A binder for this site had to cover exposed aromatic rings while also accommodating the charged side chains and bare backbone groups between them. Burying a ring can pay well, but burying a polar group without a partner carries a cost. The site lay mostly on loops of a chitin-binding type-4 domain-containing protein from Pieris, and the binder was a helical miniprotein of 91 residues. All structures and binding outcomes described here came from computation, and none was measured.

Target sequence: MLWQLAVAALVVSVCGHARVWSPPGRATAWRLGFKTPPDYDDTGLNCGGFARQHNKNKGRCGICGDAYDLPSPRPHELGGKFGPGTIVANFTSKQIINVAIEITAFHQGYWYLNLCPDAESQECFDRYPLELKNGGFYFFPHRDGNYTVQYRLPKISCDHCVLQWRYVAGNNWGHCSDGTEGMGCGTQETFGSCSDIRITPVEQKKFKFSRKSFGMFTVKRHHYN

Starting binder: MDKEEFEQLKKAIKEGEMSAEDVIELLQRRFSRLLERGPTDEEMIKLFRQFYLIMRVLKKIGDKEALKELEEEFEKAQKEYGELMEKRRKQ

Modelled complex:
């Protein structure tokens, strides 16, 4: 009888799952006390699975990690089951933000973030990739666990922006674009998440008159911090 | 690294014909060549795939010290690439 429970526990071990804790994705925000619908499969936003993504949908994925062939709005899109549009974080234009990601089962690969300040669409996300604080657009994990990675927000303000996270796994062999074969080439499992954020403008301070008796005006900037 | 090269490298490591240090040096040389010509994100993805493959081999054979050294080199490589991209952005 105990071996049956042990077998069930071993079967619960799953591949290639990840989620965004901060700014929390639409599937994860409820765990942090936001009044959003519960999603108990918040690490499983994998485009409906490898076969559905690649065989049925020709590699395409919903913009927030849903299966592409689901009707719009998809469950994790605005207006979907898990997309009420609850703002989970406020940032300032050009801010360096901390993005917290958990990998529950590492499958190599890399992730990136995009921003959309307008109506969410992949075309909008493609226009605004986020750069890492330390440079580059892709982050390469090498283990399971939690990551905090710093990204630069662009010079954009919005009452409601959407932050797209996309993780491309790298554990399948495939045909590379240069004609060779390699691990991580060709079709890969993909994960997605969308977070609802606000970005306020940077405000510049004007000169203060408190020092003009020495012939100089001092300017305090208003927007830093 | 294609499939044939990977299988040859994996065999050489398992049979002791190539040390972990030799493999780490190989990856370091490949990274240095990419840095000299200014790699793209795509080229770095391909390089880091090679790191991942060797990490899996070292983990499977249980060489924990070599795995740790390769992980440290991976982190250094990601940092150095990021610094290059930052310099390019500032020009």
């Amino acid at each position: 009888m105990l071996w049956q429970l042990a077998v069930a526990a071993l079967v619960v071990s799953v591949c290639g799952h990840a989620r965004v804790w901060s700014p929390p994705g639409r599937a994860t925000a409820w765990r942090l006390g936001f009044k959003t619908p519960p999603d108990y499969d918040d690490t499983g936003l994998n485009c409906g699975g490898f076969a559905r993504q690649h065989n049925k949908n020709k590699g395409r994925c919903g913009i927030c990690g849903d299966a592409y062939d689901l009707p719009s709005p998809r469950p994790h899109e605005l207006g979907g089951k898990f997309g009420p549009g609850t703002i989970v974080a406020n940032f300032t234009s050009k801010q360096i933000i901390n993005v917290a990601i958990e990998i529950t089962a590492f499958h190599q690969g890399y992730w990136y973030l995009n921003l959309c300040p307008d109506a969410e669409s992949q075309e909008c996300f493609d226009r605004y990739p986020l750069e890492l604080k330390n440079g580059g657009f892709y982050f390469f994990p090498h283990r399971d666990g939690n990551y905090t990675v710093q990204y630069r927000l662009p010079k954009i303000s919005c009452d409601h922006c959407v932050l797209q996270w996309r993780y491309v796994a790298g554990n399948n062999w495939g045909h590379c674009s240069d004609g060779t074969e390699g691990m991580g080439c060709g079709t890969q499992e993909t994960f997605g998440s969308c977070s609802d954020i606000r970005i306020t403008p940077v405000e510049q301070k004007k000169f203060k008159f408190s020092r003009k008796s020495f012939g100089m005006f001092t300017v305090k900037r208003h927007h830093y911090n | 690294m294609d499939k044939e090269e990977f299988e040859q490298l994996k065999k050489a490591i398992k049979e002791g014909e190539m040390s972990a240090e030799d493999v780490i040096e190989l990856l370091q040389r490949r990274f240095s060549r990419l840095l000299e010509r200014g790699p793209t994100d795509e080229e770095m993805i391909k390089l880091f795939r090679q790191f991942y493959l060797i990490m899996r081999v070292l983990k499977k054979i249980g060489d924990k010290e070599a795995l740790k050294e390769l992980e440290e080199e991976f982190e250094k490589a990601q940092k150095e690439y990021g610094e290059l991209m930052e310099k390019r952005r500032k020009q």

The starting design met the target mainly through its third and fourth helices. Below, residues numbered above 100 belong to the target, and all others to the binder. Each trial was compared with the parent, meaning the best design up to that point.

The first trial put alanine in place of Glu86, a fourth-helix residue that formed a salt bridge with the target's Arg152. The calculation favored the substitution, and it was carried forward. Ala86 only grazed Glu131, Asn134 and Gly135. The bridge may not have repaid the cost of holding a carboxylate near the target's Glu131, though the contacts alone did not explain the gain.

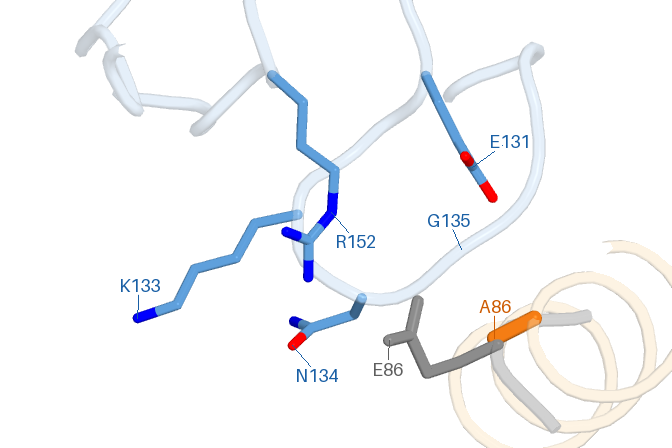
Alanine in place of Glu86, with the old side chain gray, the new one orange and target residues, including Glu131 and Arg152, blue. Dashes in these pictures mark polar contacts in a single prediction; the description keeps to bonds found in a majority of the models.

Next came isoleucine in place of Phe48, which lay against the target's Phe140 from the third helix, and tyrosine in place of Arg89, which paired with Glu131 near the like charge of Arg152. This pair was strongly disfavored. Ile48 still touched Phe140, while Tyr89 gave up the salt bridge and rested on Phe137. Either the lost ring or the lost charge could have been responsible.

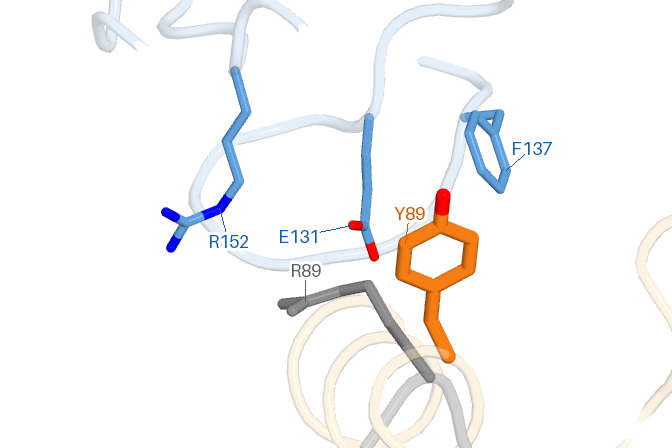
Tyrosine in place of Arg89, with the target's Glu131, Phe137 and Arg152.

The third trial tested leucine in place of Phe48, the partner of Phe140, on its own. The calculation disfavored it. Leucine kept the contact, which suggested that hydrophobicity was not enough and that a flat aromatic ring fitted this surface better.

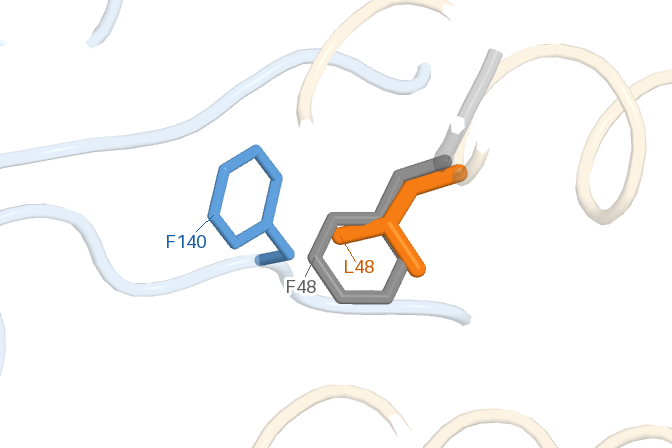
Leucine in place of Phe48, beside the target's Phe140.

Two third-helix substitutions followed: glutamate in place of Asp41, which leaned on Tyr138, and alanine in place of Leu53, which touched Trp173 and Met183. The calculation showed no real preference, so the parent stayed. Glu41 added a hydrogen bond to the backbone of Phe137, and Ala53 lost touch with the target. The first helix left Trp173, while Arg56 reached Gln108 and Met183. Gains and losses may have cancelled.

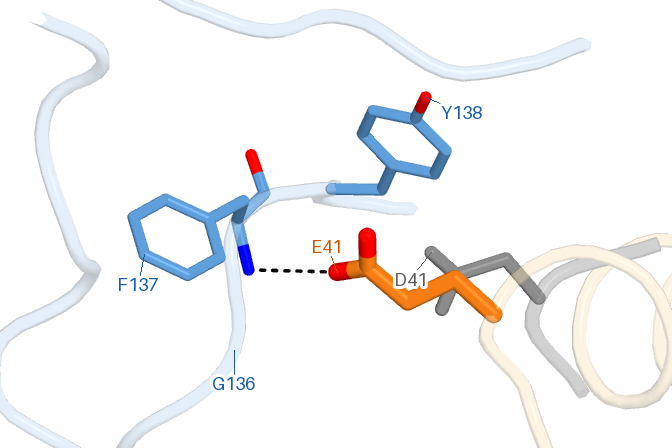
Glutamate in place of Asp41, with the target's Gly136, Phe137 and Tyr138.

The fifth trial combined isoleucine in place of Phe6, a first-helix contact of Trp173, with leucine in place of Ile45, which sat among Tyr110, Tyr138 and Phe140. The result was disfavored. Ile6 made no lasting contact, Leu45 missed Tyr138, and Tyr52 slipped off Gly109 and Pro141. New contacts elsewhere apparently did not make up for the looser packing.

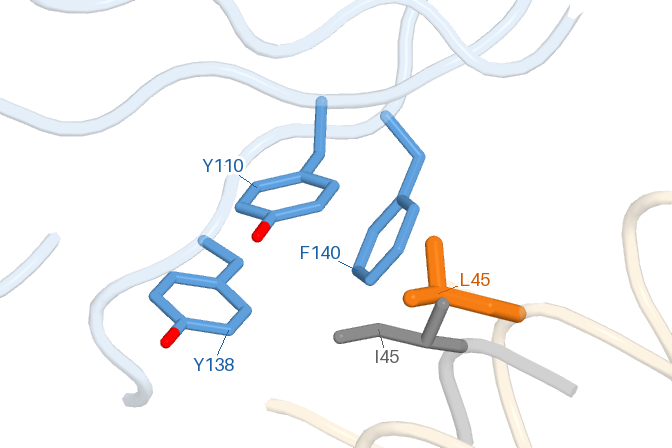
Leucine in place of Ile45, among the target's Tyr110, Tyr138 and Phe140.

Tyrosine in place of Asp41, beside Tyr138, was then tried with tryptophan in place of Phe48, beside Phe140. The calculation came down heavily against them. Tyr41 spread across Tyr110, Tyr138 and Phe140, and Trp48 still met Phe140, but Ile45 lost Tyr138 and the first helix lost Trp173. The added bulk may have displaced packing that already fitted.

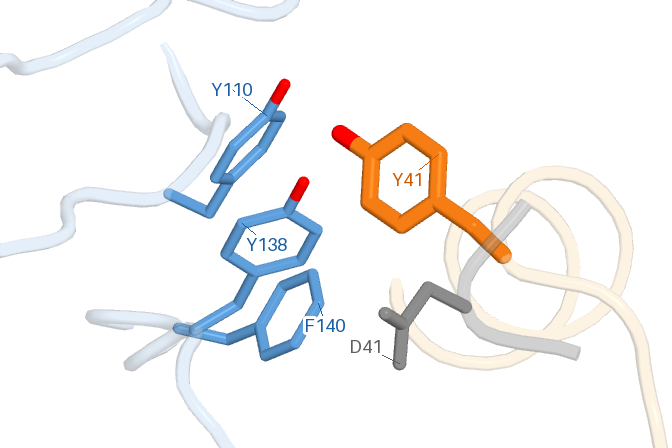
Tyrosine in place of Asp41, with the target's Tyr110, Tyr138 and Phe140.

The seventh trial placed aspartate in place of Glu42, which hydrogen-bonded to Ser177, and asparagine in place of Glu71, which lay against His142. These substitutions were disfavored. Asn71 gained a hydrogen bond to His142, whereas Asp42, shorter by one carbon, seemed unable to reach Ser177. That loss was a plausible cause, but neither change was tested alone.

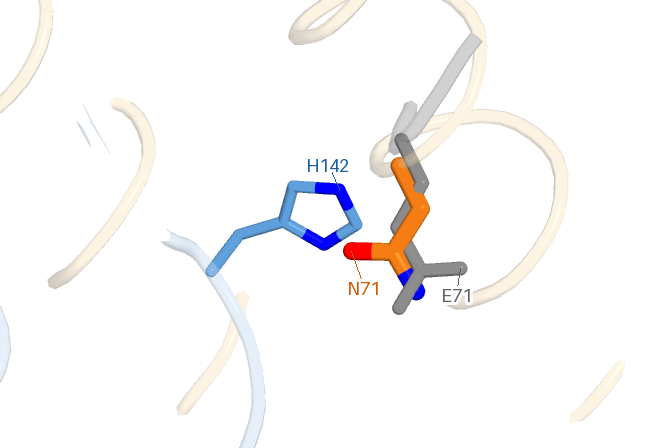
Asparagine in place of Glu71, beside the target's His142.

Two loop positions changed next, with serine in place of Asp2, which brushed Trp173 and Glu181, and valine in place of Met18, which had no stable target contact. The calculation favored this design, and it became the parent. Ser2 settled against Glu181, and Met1 formed a backbone-to-backbone hydrogen bond with that residue, although Arg49 let go of Met183. Removing a negative charge near Glu181 may have let the chain end approach. Val18 remained out of contact, but an indirect contribution could not be excluded.

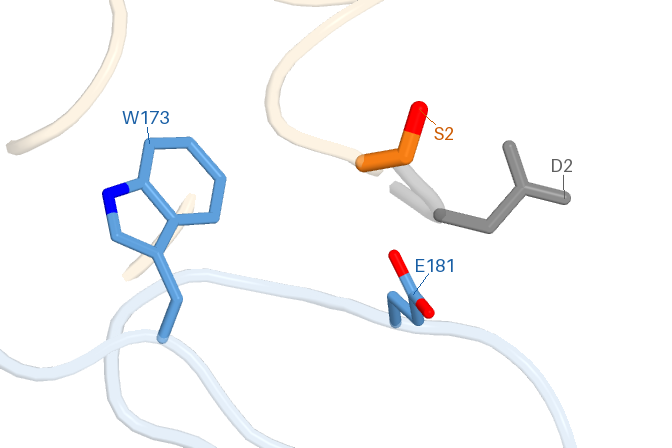
Serine in place of Asp2, with the old binder laid onto the new pose beside the target's Trp173 and Glu181.

The ninth trial joined valine in place of Phe48, on Phe140, with alanine in place of Glu75, which touched and hydrogen-bonded to His142. This combination was disfavored by the calculation. Val48 still reached Phe140, now joined by Met44, but Ala75 left His142 and the first helix left Trp173. Both smaller side chains probably covered the target less well.

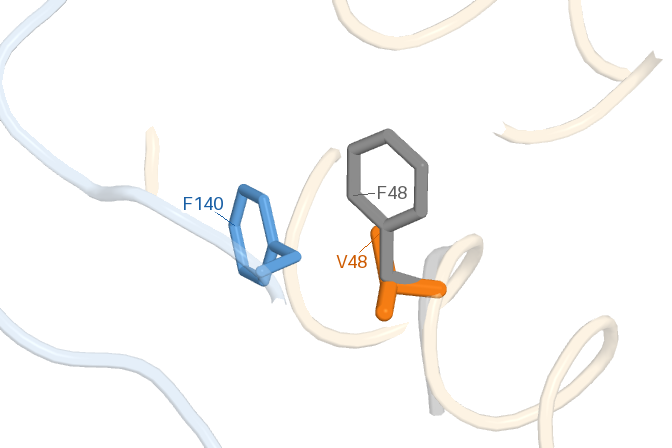
Valine in place of Phe48, beside the target's Phe140.

Then came tyrosine in place of Lys46, which barely reached Ser177, and phenylalanine in place of Gln78, which lay on Phe139 and Phe140 and hydrogen-bonded to the latter's backbone. The calculation favored the parent over this design. Tyr46 made only glancing contacts. Phe78 added packing on Leu132 but could not form the hydrogen bond, and the backbone link between Glu83 and Asn134 also vanished. Extra nonpolar contact may have been a poor trade for those bonds.

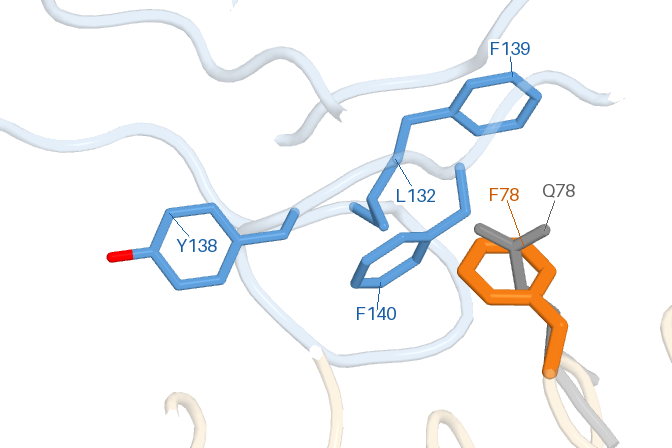
Phenylalanine in place of Gln78, with the target's Leu132, Tyr138, Phe139 and Phe140.

The eleventh trial put lysine in place of Glu17, a loop residue with no persistent target contact. It was neither favored nor disfavored, and was not kept. Lys17 also stayed clear of the target, which likely explained why reversing the charge mattered so little.

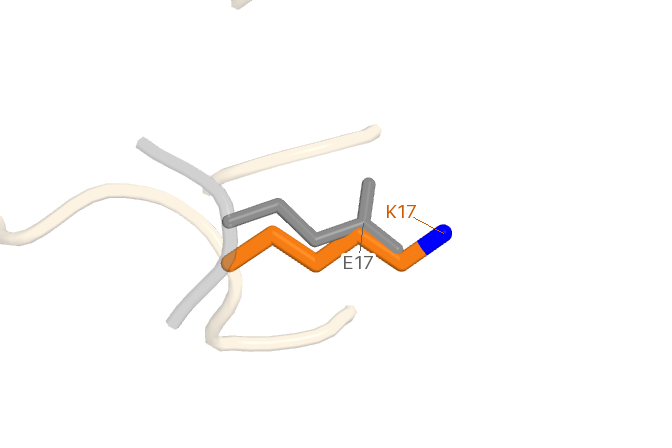
Lysine in place of Glu17, with no target residue close enough to be drawn.

Leucine in place of Phe48, on Phe140, returned alongside serine in place of Tyr52. This third-helix tyrosine packed against Phe106, Gln108, Gly109, Pro141 and His142, and hydrogen-bonded to the backbone of Gly109 and Pro141. The pair was strongly disfavored. Leu48 stayed on Phe140, but Ser52 offered only a hydrogen bond to Gln108, and Met1 lost Glu181. Leucine alone had cost less in an earlier parent, suggesting that emptying the tyrosine's pocket added to the penalty.

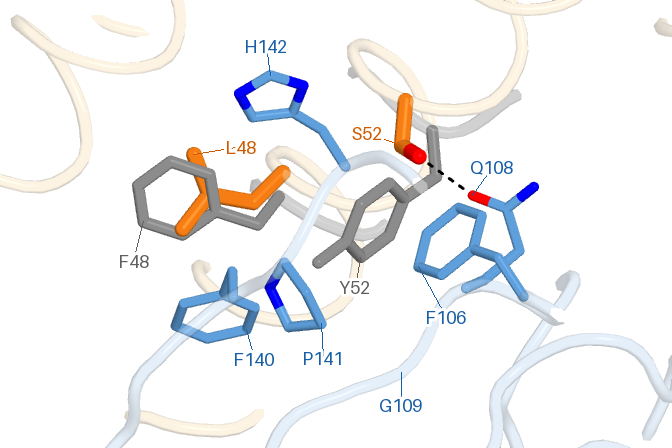
Serine in place of Tyr52 and leucine in place of Phe48, with the target's Phe106, Gln108, Gly109, Phe140, Pro141 and His142.

The thirteenth trial used threonine in place of Tyr52, in that same pocket, and tyrosine in place of Met1, whose backbone bonded to Glu181. The calculation disfavored the design. Thr52 touched Phe106 and His142 and bonded to Gln108, but was probably too short to reach the backbone groups that tyrosine had satisfied. Tyr1 lost contact as well, so the cost could not be assigned to either.

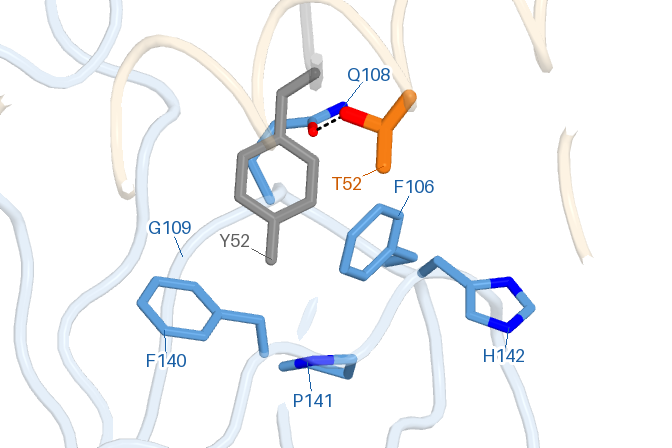
Threonine in place of Tyr52, with target residues including Phe106, Gln108, Pro141 and His142.

Arginine in place of Glu71, the fourth-helix neighbor of His142, was tried singly. The calculation was essentially indifferent, and the parent was retained. Arg71 packed on His142 too, while Tyr52 lost its contact with that ring. The sign of the charge here seemed to matter little.

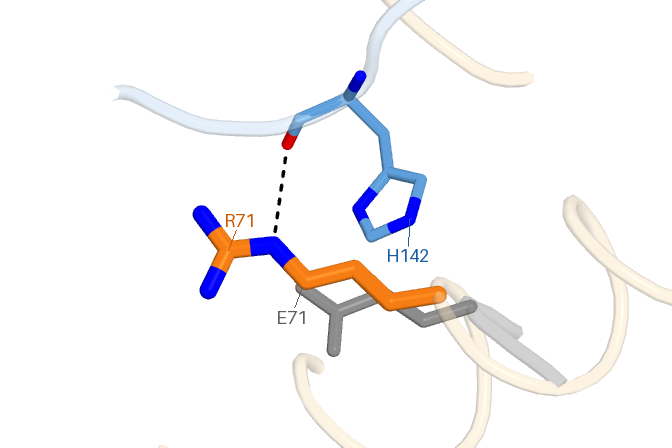
Arginine in place of Glu71, beside the target's His142.

The fifteenth trial paired glutamate in place of Lys3, which rested on Trp173, with methionine in place of Ile45, among Tyr110, Tyr138 and Phe140. The design was disfavored by a wide margin. Met45 kept those aromatic partners, but Glu3 and Phe6 came away from Trp173, and Met1 from Glu181. Repulsion from Glu181 may have dislodged the start of the chain, though the more flexible methionine could also have contributed.

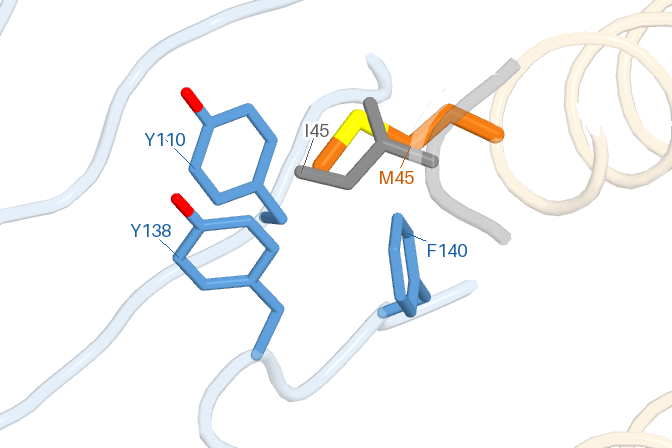
Methionine in place of Ile45, among the target's Tyr110, Tyr138 and Phe140.

Next were tyrosine in place of Phe6, on Trp173, and methionine in place of Arg56, which touched Met183 from the third helix. The calculation favored them, and both passed into the new parent. Each kept its predecessor's partner, so the contacts gave no clear explanation. An uncharged side chain may have been easier to bury against Met183, and tyrosine may have suited a partly exposed position.

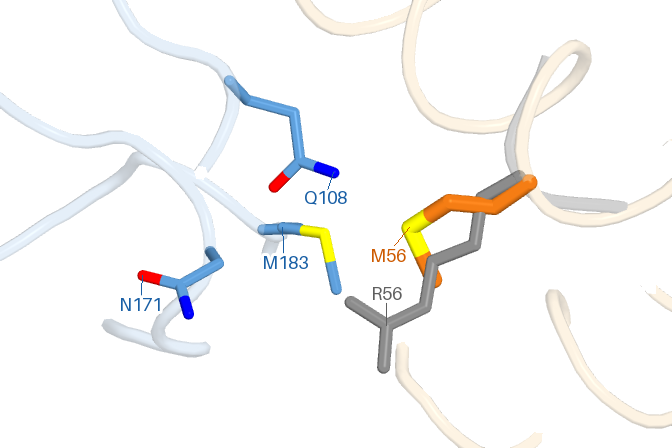
Methionine in place of Arg56, with the target's Gln108, Asn171 and Met183.

The seventeenth trial put glutamine in place of Met55, which packed against His142. It was neither favored nor disfavored to any clear degree, and the parent stood. Gln55 hydrogen-bonded to the backbone of His142, while Glu42 lost its bond to Ser177. The new polar contact may simply have offset what was given up.

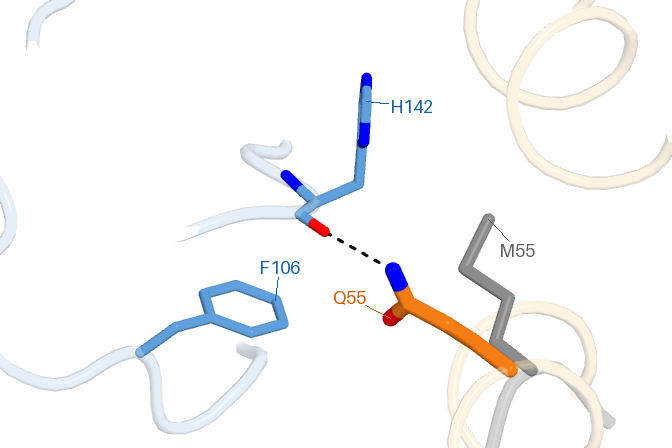
Glutamine in place of Met55, with the target's Phe106 and His142.

The best design overall came from the sixteenth trial and carried Ser2, Tyr6, Val18, Met56 and Ala86. The calculation strongly favored it over the starting binder and modelled its interface with confidence.

Best binder: MSKEEYEQLKKAIKEGEVSAEDVIELLQRRFSRLLERGPTDEEMIKLFRQFYLIMMVLKKIGDKEALKELEEEFEKAQKEYGELMAKRRKQ

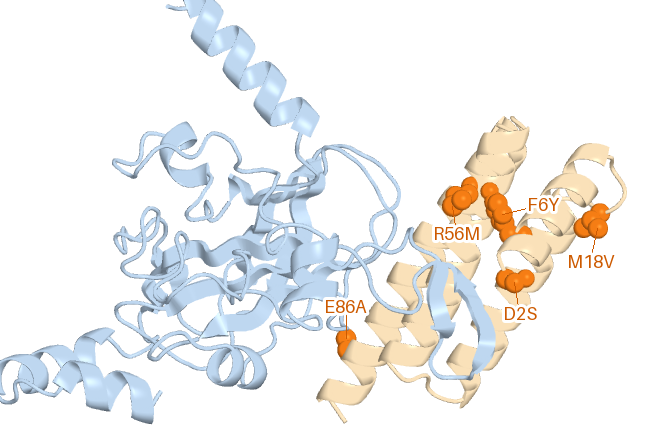
The whole final complex, with the target pale blue, the binder pale orange and side chains that differ from the start as orange spheres.

For this target, the predictions favored a closely fitted core on the binder's third helix: phenylalanine at 48 against Phe140, tyrosine at 52 filling the pocket and bonding to its backbone, and isoleucine at 45 among the target's rings. Around that core, the favored design kept polar partners, with Glu42 for Ser177, Arg49 for the Gly184 backbone, Glu75 for His142, Gln78 for the Phe140 backbone and Arg89 for Glu131. At the Trp173 end, it had Lys3, an aromatic ring at 6, nonpolar side chains at 53 and 56, and a chain start bonded to Glu181.

The predictions argued against aliphatic or oversized residues at 48, small ones at 52, acids near the binder's N-terminus and trading backbone hydrogen bonds for bulk. Much of this rested on paired substitutions, so it was less certain than the single-substitution preferences for phenylalanine over leucine at 48 and alanine over glutamate at 86. An added hydrogen bond or salt bridge did not by itself ensure better predicted binding.